# A nanobody against an Acidithiobacillus DUF302 domain-containing protein

Target sequence: MDNSLLAGLFHWYSPYDVAQTARQLEDALKVQGFTIFTHFDHSRAAQEVGYQMLPTEVLVFGNPKGGTPLMLAAPTLAIDLPSKILIRQDKNLTVEVFFNRRALK

Starting nanobody, numbered sequentially: QVQLQESGGGLVQAGGSLRLSCAASGRISSIIVMGWYRQAPGKERELVATIFAGGNTYYADSVRGRFTIARDNAKNTVYLQMNSLNPEDTAVYYCNALFIDYSGGRPDDYWGQGTQVTVSS

Predicted starting complex, target first:
């Protein structure tokens, strides 16, 4: 199994907290023509099952016009689509945003 | 390829103003966030200002009220108006842009080469 996908993660520091960072990214993606398919709040989910977790959210977004040709050319890419952005707070209270810097194609 | 080209740096006396420009060129893609960073000698690169495609802006505390970031979406260009400059603003200023390519939805970022701003006392 090639883990080059994980090795290609890019991160960016946000000056906002996790929730506000997620809202600003959602608005920016929508303005640029992307659809936000769903939003995961992992820290809330963790709390519901008895764990404490620093704020951690994932945005799932995409555009089938861009993603479909990629999957036709490389069908296994479907496991990596639609695209995802991770927004999390680390132990130093720094808010980080991670994306895949590259796809298989 | 995408390239970012900064311009507008230079030498200025304290209290003066400069306007930096950052133009994106090459293959067209959607810009999600653009911003300016700076790095003074012996210091880490620090965020100065950002602008999201939705219009929201952020400013570091050290420049709030003195610097203004603006974006011309039609030209894929961002500007940094820097007023009331002081010697502590001396640094190389770098433009950064986060892009998401419509063809694949893949995020990436790009950096300019940097432009020197020097503020004399």
């Amino acid at each position: 199994m090639d883990n080059s996908l994980l090795a290609g993660l890019f991160h960016w520091y946000s000056p906002y907290d996790v929730a506000q960072t997620a809202r600003q990214l959602e608005d920016a993606l929508k303005v640029q023509g992307f659809t936000i398919f769903t939003h995961f709040d992992h820290s809330r989910a963790a709390q519901e099952v008895g764990y404490q977790m620093l704020p951690t959210e994932v945005l799932v977004f995409g555009n089938p016009k861009g993603g479909t040709p990629l999957m036709l050319a490389a069908p296994t890419l479907a496991i990596d689509l639609p695209s995802k952005i991770l927004i999390r707070q680390d132990k130093n209270l720094t808010v980080e945003v991670f994306f895949n810097r590259r796809a298989l194609k | 390829q995408v390239q970012l080209q900064e311009s507008g740096g230079g030498l200025v006396q304290a209290g003066g103003s400069l306007r930096l420009s950052c133009a994106a060129s090459g293959r067209i893609s959607s810009i999600i966030v653009m911003g300016w960073y700076r790095q003074a000698p012996g210091k880490e690169r620090e965020l100065v200002a950002t602008i999201f495609a939705g219009g929201n802006t952020y400013y570091a505390d050290s420049v709030r009220g003195r610097f203004t970031i603006a974006r011309d979406n039609a030209k894929n260009t961002v500007y940094l108006q820097m007023n009331s400059l002081n010697p502590e603003d001396t640094a190389v200023y770098y433009c950064n842009a986060l892009f998401i390519d419509y063809s694949g939805g893949r995020p990436d970022d790009y950096w300019g080469q940097g432009t020197q701003v020097t503020v004399s006392s």

Every structure and binding verdict here is computed rather than measured.

## The target helix around Gln24 and the CDR3 loop

Suppose round 1 swaps in Gly54→His in CDR2, with Arg106→Asp and Pro107→Ala in CDR3: is that an upgrade? Yes, a predicted upgrade, and it becomes the reference, the design that later substitutions build on. Gly54 only grazed the target helix, whereas histidine lies along its Gln24, Asp27, Ala28 and Val31, hydrogen-bonding to Gln24 and the Ala28 backbone. Asp106 replaces a positive charge near target Arg102 and hydrogen-bonds to its backbone, while Ala107 keeps proline's contact with target Phe99. The credit cannot be divided.

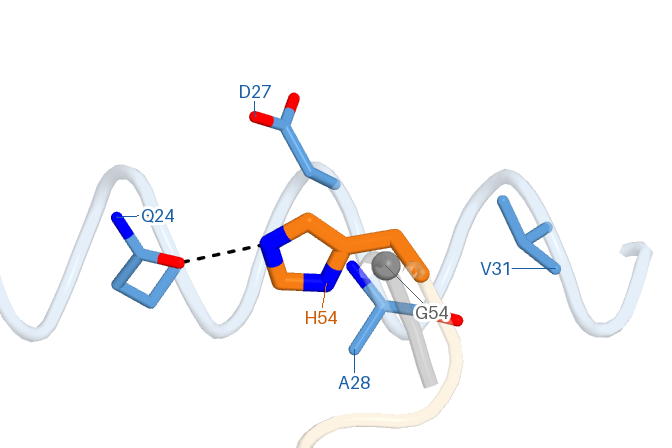
Gly54→His with target Gln24, Asp27, Ala28 and Val31, showing the old side chain gray, the new orange and the target blue. Throughout, dashed lines are the polar contacts of just the one model drawn; the text goes by what most predictions agree on, which may be fewer bonds.

In round 2, do Ser29→Thr in CDR1 and Asp101→Ser and Tyr102→Pro in CDR3 improve or spoil binding? Neither, by prediction, so the reference stays. Position 29 loses a backbone hydrogen bond to target Gln32, proline largely gives up tyrosine's contact with target Phe34, and position 101 still just brushes Phe34. These contacts seem dispensable here.

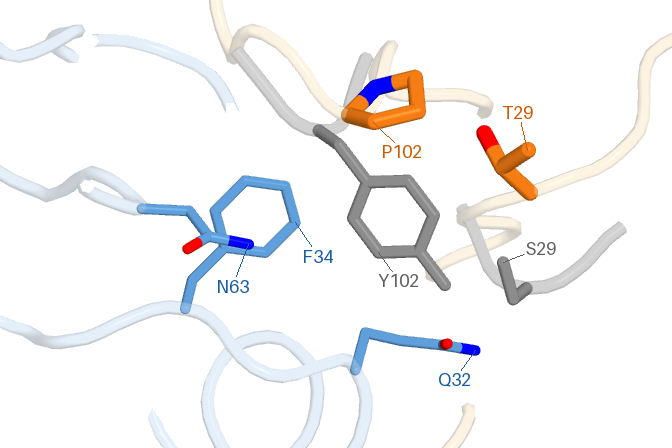
Tyr102→Pro and Ser29→Thr with target Gln32, Phe34 and Asn63.

Would you expect round 3's His54→Tyr, with Gly105→Thr and Asp106→Lys in CDR3, to destabilise the complex? Yes, the predicted loss is large, and the variant is dropped. No reliable binding arrangement emerges. Tyrosine may crowd histidine's site on the helix, and lysine may repel target Arg102, but neither effect is isolated.

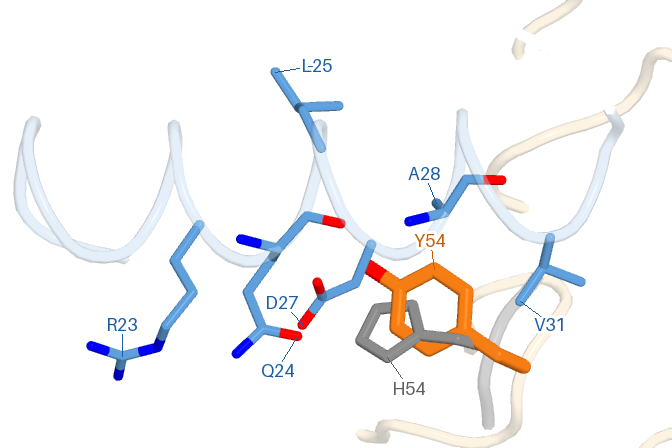
His54→Tyr overlaid on the reference pose, with target Gln24, Asp27, Ala28 and Val31.

Are round 4's CDR3 substitutions, Tyr102→Ser and Asp106→Leu, beneficial, detrimental or neutral? They are predicted to be neutral and are not kept. Serine leaves target Phe34, which the binder's Ser30 now touches. Leucine loses aspartate's hydrogen bond but rests against target Arg102 and Leu104, so new contacts may offset the losses.

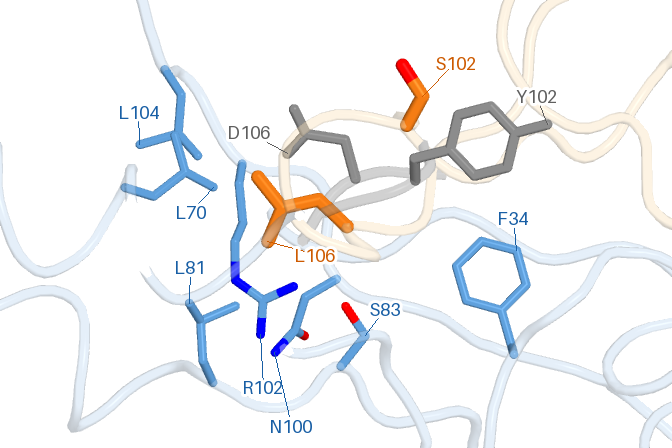
Asp106→Leu and Tyr102→Ser with target Phe34, Arg102 and Leu104.

If round 5's His54→Phe variant were built, would it beat the reference? Probably not: it is predicted to fall far short, so histidine stays. The modelled binder no longer finds a dependable position. Phenylalanine keeps a ring but cannot form histidine's hydrogen bonds, suggesting that aromatic bulk alone suits this partly polar site poorly.

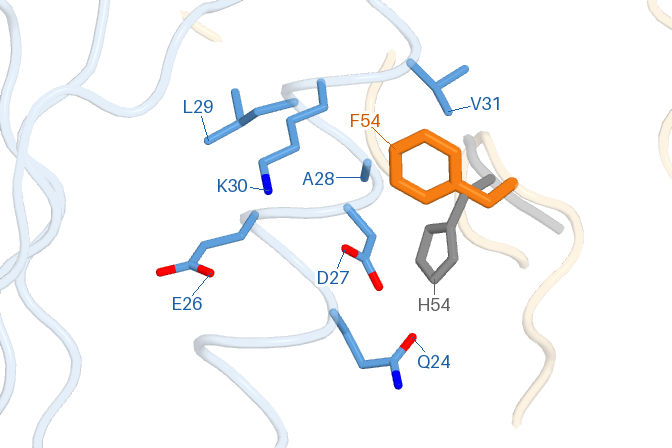
His54→Phe overlaid on the reference pose, with target Gln24, Asp27, Ala28 and Val31.

## The target's Leu81 region and the loop contacts around it

Does binding drop with Gly105→Leu in round 6? No, predicted binding climbs, and this becomes the reference. Glycine, in CDR3, only skimmed target Ser83, Asn100 and Arg102, while leucine reaches target Leu81. This lone substitution earns the credit, probably by burying hydrophobic surface that glycine could not cover.

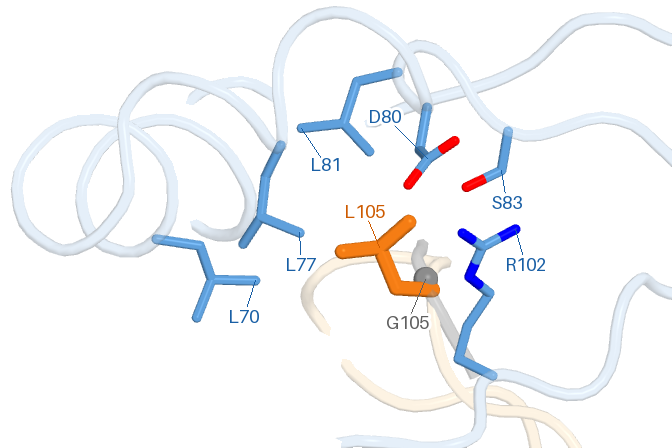
Gly105→Leu with target Leu70, Leu77, Leu81 and Ser83.

Suppose round 7 brings Tyr58→Asp in CDR2, with Tyr102→Gln and Asp108→Leu in CDR3: is that an upgrade? No, a predicted downgrade, and it is set aside. In the current reference, Tyr102 hydrogen-bonds to target Asn63 and lies against Lys65 and Gly66; glutamine hardly engages that patch. Asp58 still meets target Pro15 and Tyr16, though without a ring, and Leu108 finds target Leu104. Losing either tyrosine could be the cost.

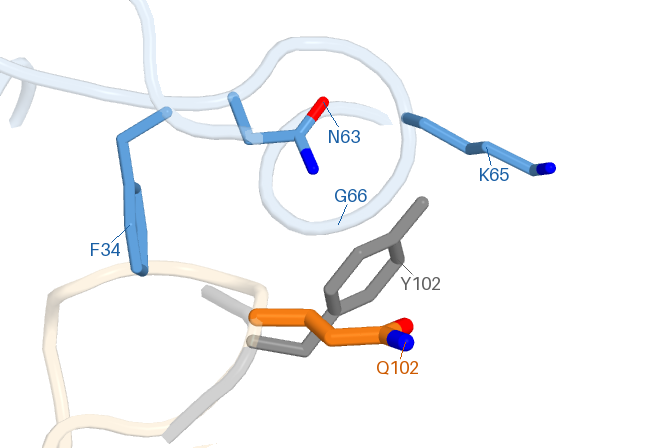
Tyr102→Gln with target Phe34, Asn63, Lys65 and Gly66.

Do round 8's Phe52→Ile in CDR2 and Asp101→Trp and Ser103→Thr in CDR3 help or harm binding? They are predicted to harm it severely and are discarded. The variant cannot be placed with confidence. Phe52 spanned target Trp12, Tyr16, Gln24 and Ala28, a surface isoleucine may be too small to cover. Added bulk at 101, near target Phe34, or at 103, against target Gly66, could also contribute.

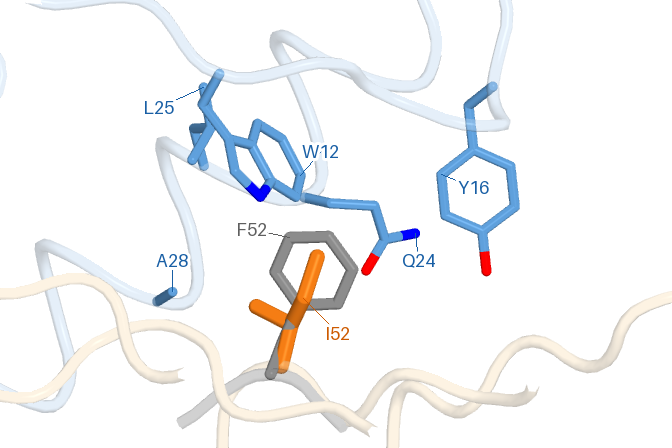
Phe52→Ile overlaid on the reference pose, with target Trp12, Tyr16, Gln24 and Ala28.

Would you expect His54→Leu, in round 9, to destabilise the complex? Yes, the prediction is much weaker binding, so histidine remains. As with phenylalanine, no trustworthy arrangement appears. Since glycine was tolerated at the start, the likely trouble is bulk against target Gln24 and Asp27 without well-placed hydrogen bonds to compensate.

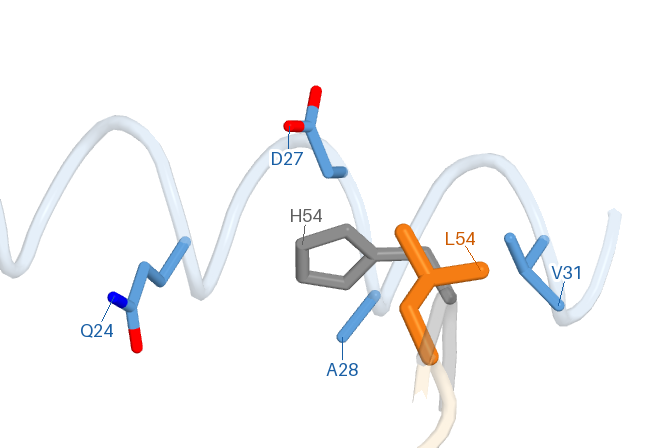
His54→Leu with target Gln24, Asp27, Ala28 and Val31.

## The target's strands and the Arg101–Arg102 pair

How would you class round 10's Val33→Ala in CDR1 with Gly104→Lys in CDR3: beneficial, detrimental or neutral? The pair is predicted to be strongly detrimental and is not kept. Its placement on the target is uncertain. Val33 made only light contact with target Trp12 and Leu25, while Gly104 hydrogen-bonded through its backbone to target Ser83. Lysine may not fit there, although shrinking Val33 could matter too.

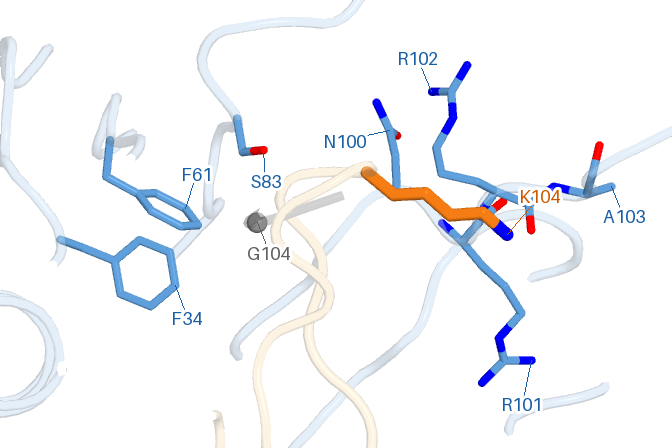
Gly104→Lys overlaid on the reference pose, with target Phe61, Ser83, Asn100 and Arg102.

If built, would round 11's CDR3 variant, Leu98→Asp with Leu105→Val, outdo the reference? Probably not: it trails far behind in the prediction and is dropped. No convincing complex forms in the model. Aspartate would put a charge where Leu98 met target Phe10, and the shorter valine may not reach target Leu81.

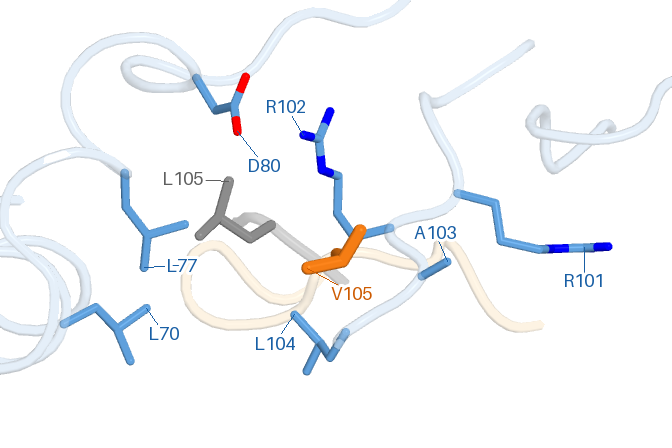
Leu105→Val overlaid on the reference pose, with target Leu70, Leu77 and Asp80.

Does binding fall with Asp101→Asn and Asp108→Arg, both in CDR3, in round 12? No, predicted binding holds steady, and the reference stands. Position 101 remains marginal near target Phe34. Arg108 brings a like charge close to target Arg101, which aspartate only brushed. New contacts, Leu98 with target Trp12 and a Leu105 backbone hydrogen bond with target Arg102, may compensate.

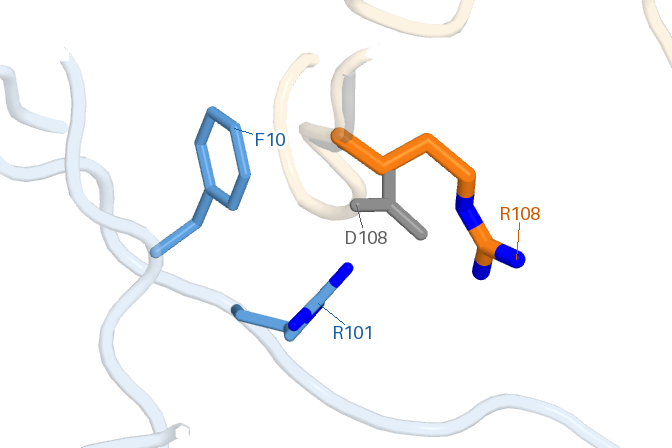
Asp108→Arg with target Phe10 and Arg101.

Suppose round 13 pairs Val33→Ser with Leu105→Val: is that an upgrade? No, a large predicted downgrade, so neither is kept. The model cannot settle on a binding arrangement. Valine at 105 has now appeared in two poor variants, consistent with needing leucine's reach toward target Leu81. Yet both variants that shrink Val33 fare badly too, so the cause stays open.

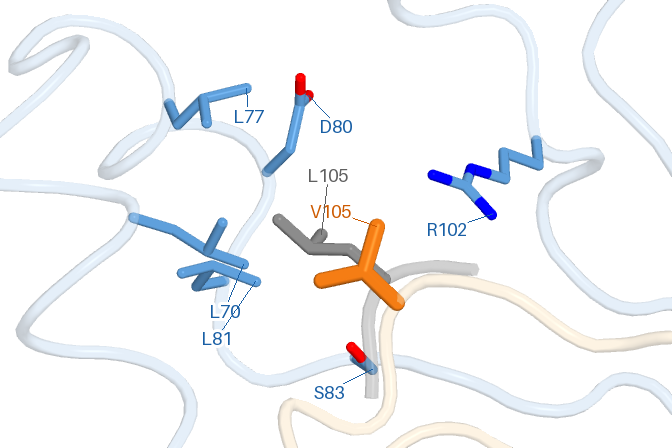
Leu105→Val with target Leu70, Leu77, Leu81 and Ser83.

Do round 14's CDR3 substitutions, Asp101→Ser, Tyr102→Ser and Ala107→Pro, improve or spoil binding? They spoil it in the prediction, and the reference is unchanged. Ser101 stays peripheral and Pro107 still touches target Phe99, but Ser102 loses the hydrogen bond to target Asn63. His54 also loosens its hold on the target helix. Serine at 102 was tolerated in round 4, so tyrosine may matter only once it engages the Asn63 patch.

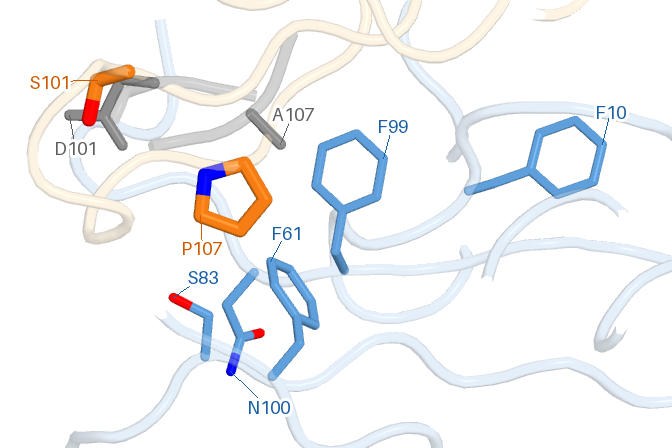
Ala107→Pro and Asp101→Ser with target Phe10, Phe61, Phe99 and Asn100.

## The target's Phe10–Phe99 face

Would you expect round 15's Phe99→Thr and Asp109→Glu, in the binder's CDR3, to destabilise the complex? No, it is predicted to be stabilised, and this becomes the reference. The local contacts do not explain why: neither residue at 99 steadily touches the target, and both acids at 109 meet target Phe10. The loops may resettle, since Leu98 gains target Trp12, Asp101 forms a salt bridge with target Arg102, and Ile32 moves from the target helix to target Phe99.

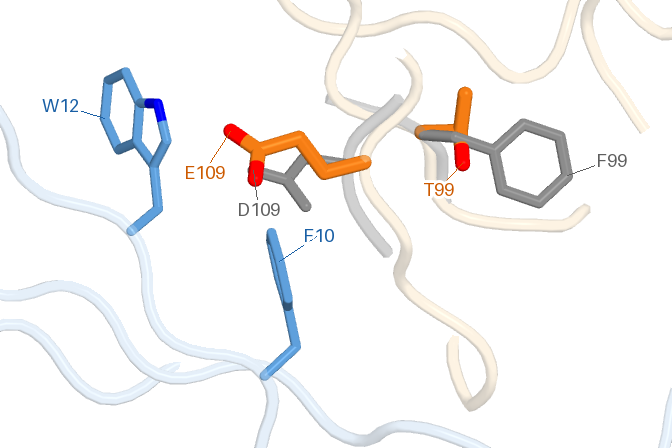
Asp109→Glu and Phe99→Thr with target Phe10 and Trp12.

Is round 16's Asp106→Ala beneficial, detrimental or neutral? It is neutral by prediction, so aspartate stays. Alanine touches target Arg101 and Arg102 but loses the salt bridge to Arg102, and the binder's Asp108 loses its bridges to target Arg101 and Lys105. The binder's Leu105 gains target Leu5 and Leu70, so hydrophobic contact may make up for the lost charge pairs.

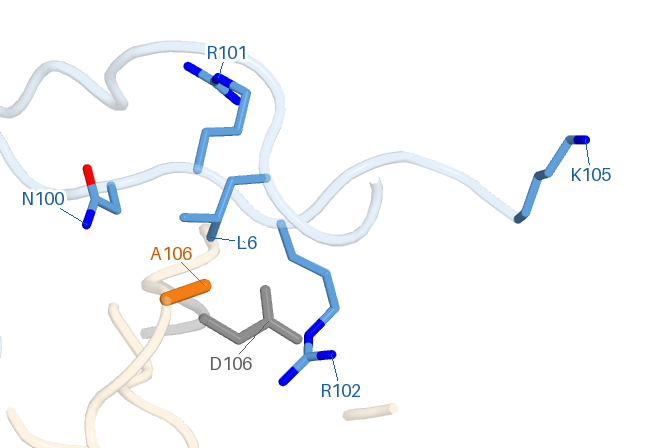
Asp106→Ala with target Arg101, Arg102 and Lys105.

Assuming round 17's Tyr58→Ser in CDR2 and Ala107→Glu in CDR3 were built, would they beat the reference? Probably not: predicted binding is far weaker, and they are dropped. Serine still meets target Pro15 and Tyr16, but offers less surface. Glutamate keeps a hydrogen bond to target Asn100, yet loses alanine's contact with target Phe10 and sets a charge against target Phe99. Asp101's salt bridge also disappears. Either substitution could be responsible.

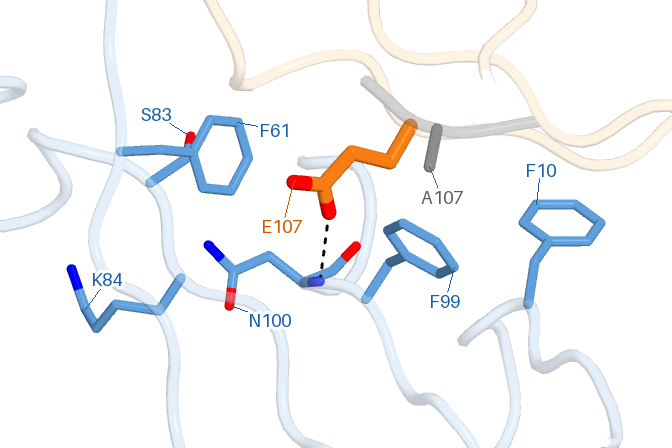
Ala107→Glu with target Phe10, Phe61, Phe99 and Asn100.

## What this target wants from a binder

The best design comes from round 15 and carries Gly54→His, Phe99→Thr, Gly105→Leu, Arg106→Asp, Pro107→Ala and Asp109→Glu. It is predicted to bind far better than the start, with moderate confidence in the modelled interface.

Final sequence: QVQLQESGGGLVQAGGSLRLSCAASGRISSIIVMGWYRQAPGKERELVATIFAHGNTYYADSVRGRFTIARDNAKNTVYLQMNSLNPEDTAVYYCNALTIDYSGLDADEYWGQGTQVTVSS

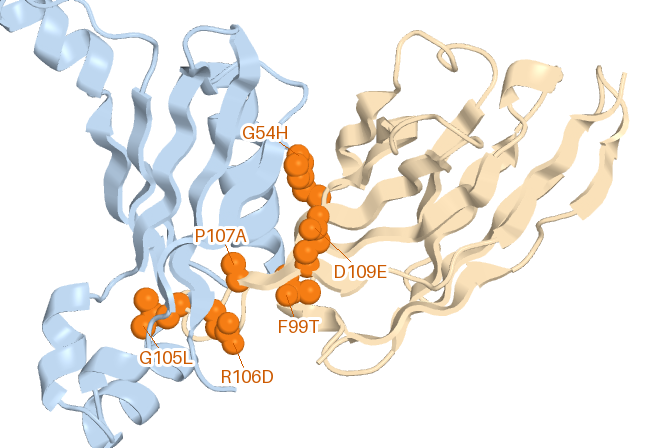
The final complex, with the target pale blue, the binder pale orange and the changed side chains as orange spheres.

The predictions most clearly favor two binder residues: His54, compact and hydrogen-bonding against the target's Gln24 helix, and Leu105, hydrophobic and long enough to reach target Leu77 and Leu81.

With less certainty, because they changed only alongside other positions, they favor aromatic rings at 52 and 58 around target Tyr16, Leu98 against the target's aromatic strands, Tyr102 near target Gly66, Val33, and small residues at 104 and 107. Acids at 101, 106 and 108 complement the target's basic end, although each can be replaced in some variant without predicted loss.

The predictions argue against phenylalanine or leucine at 54, and probably against tyrosine there, shortening Leu105, or adding charge at 98, 104 or 107.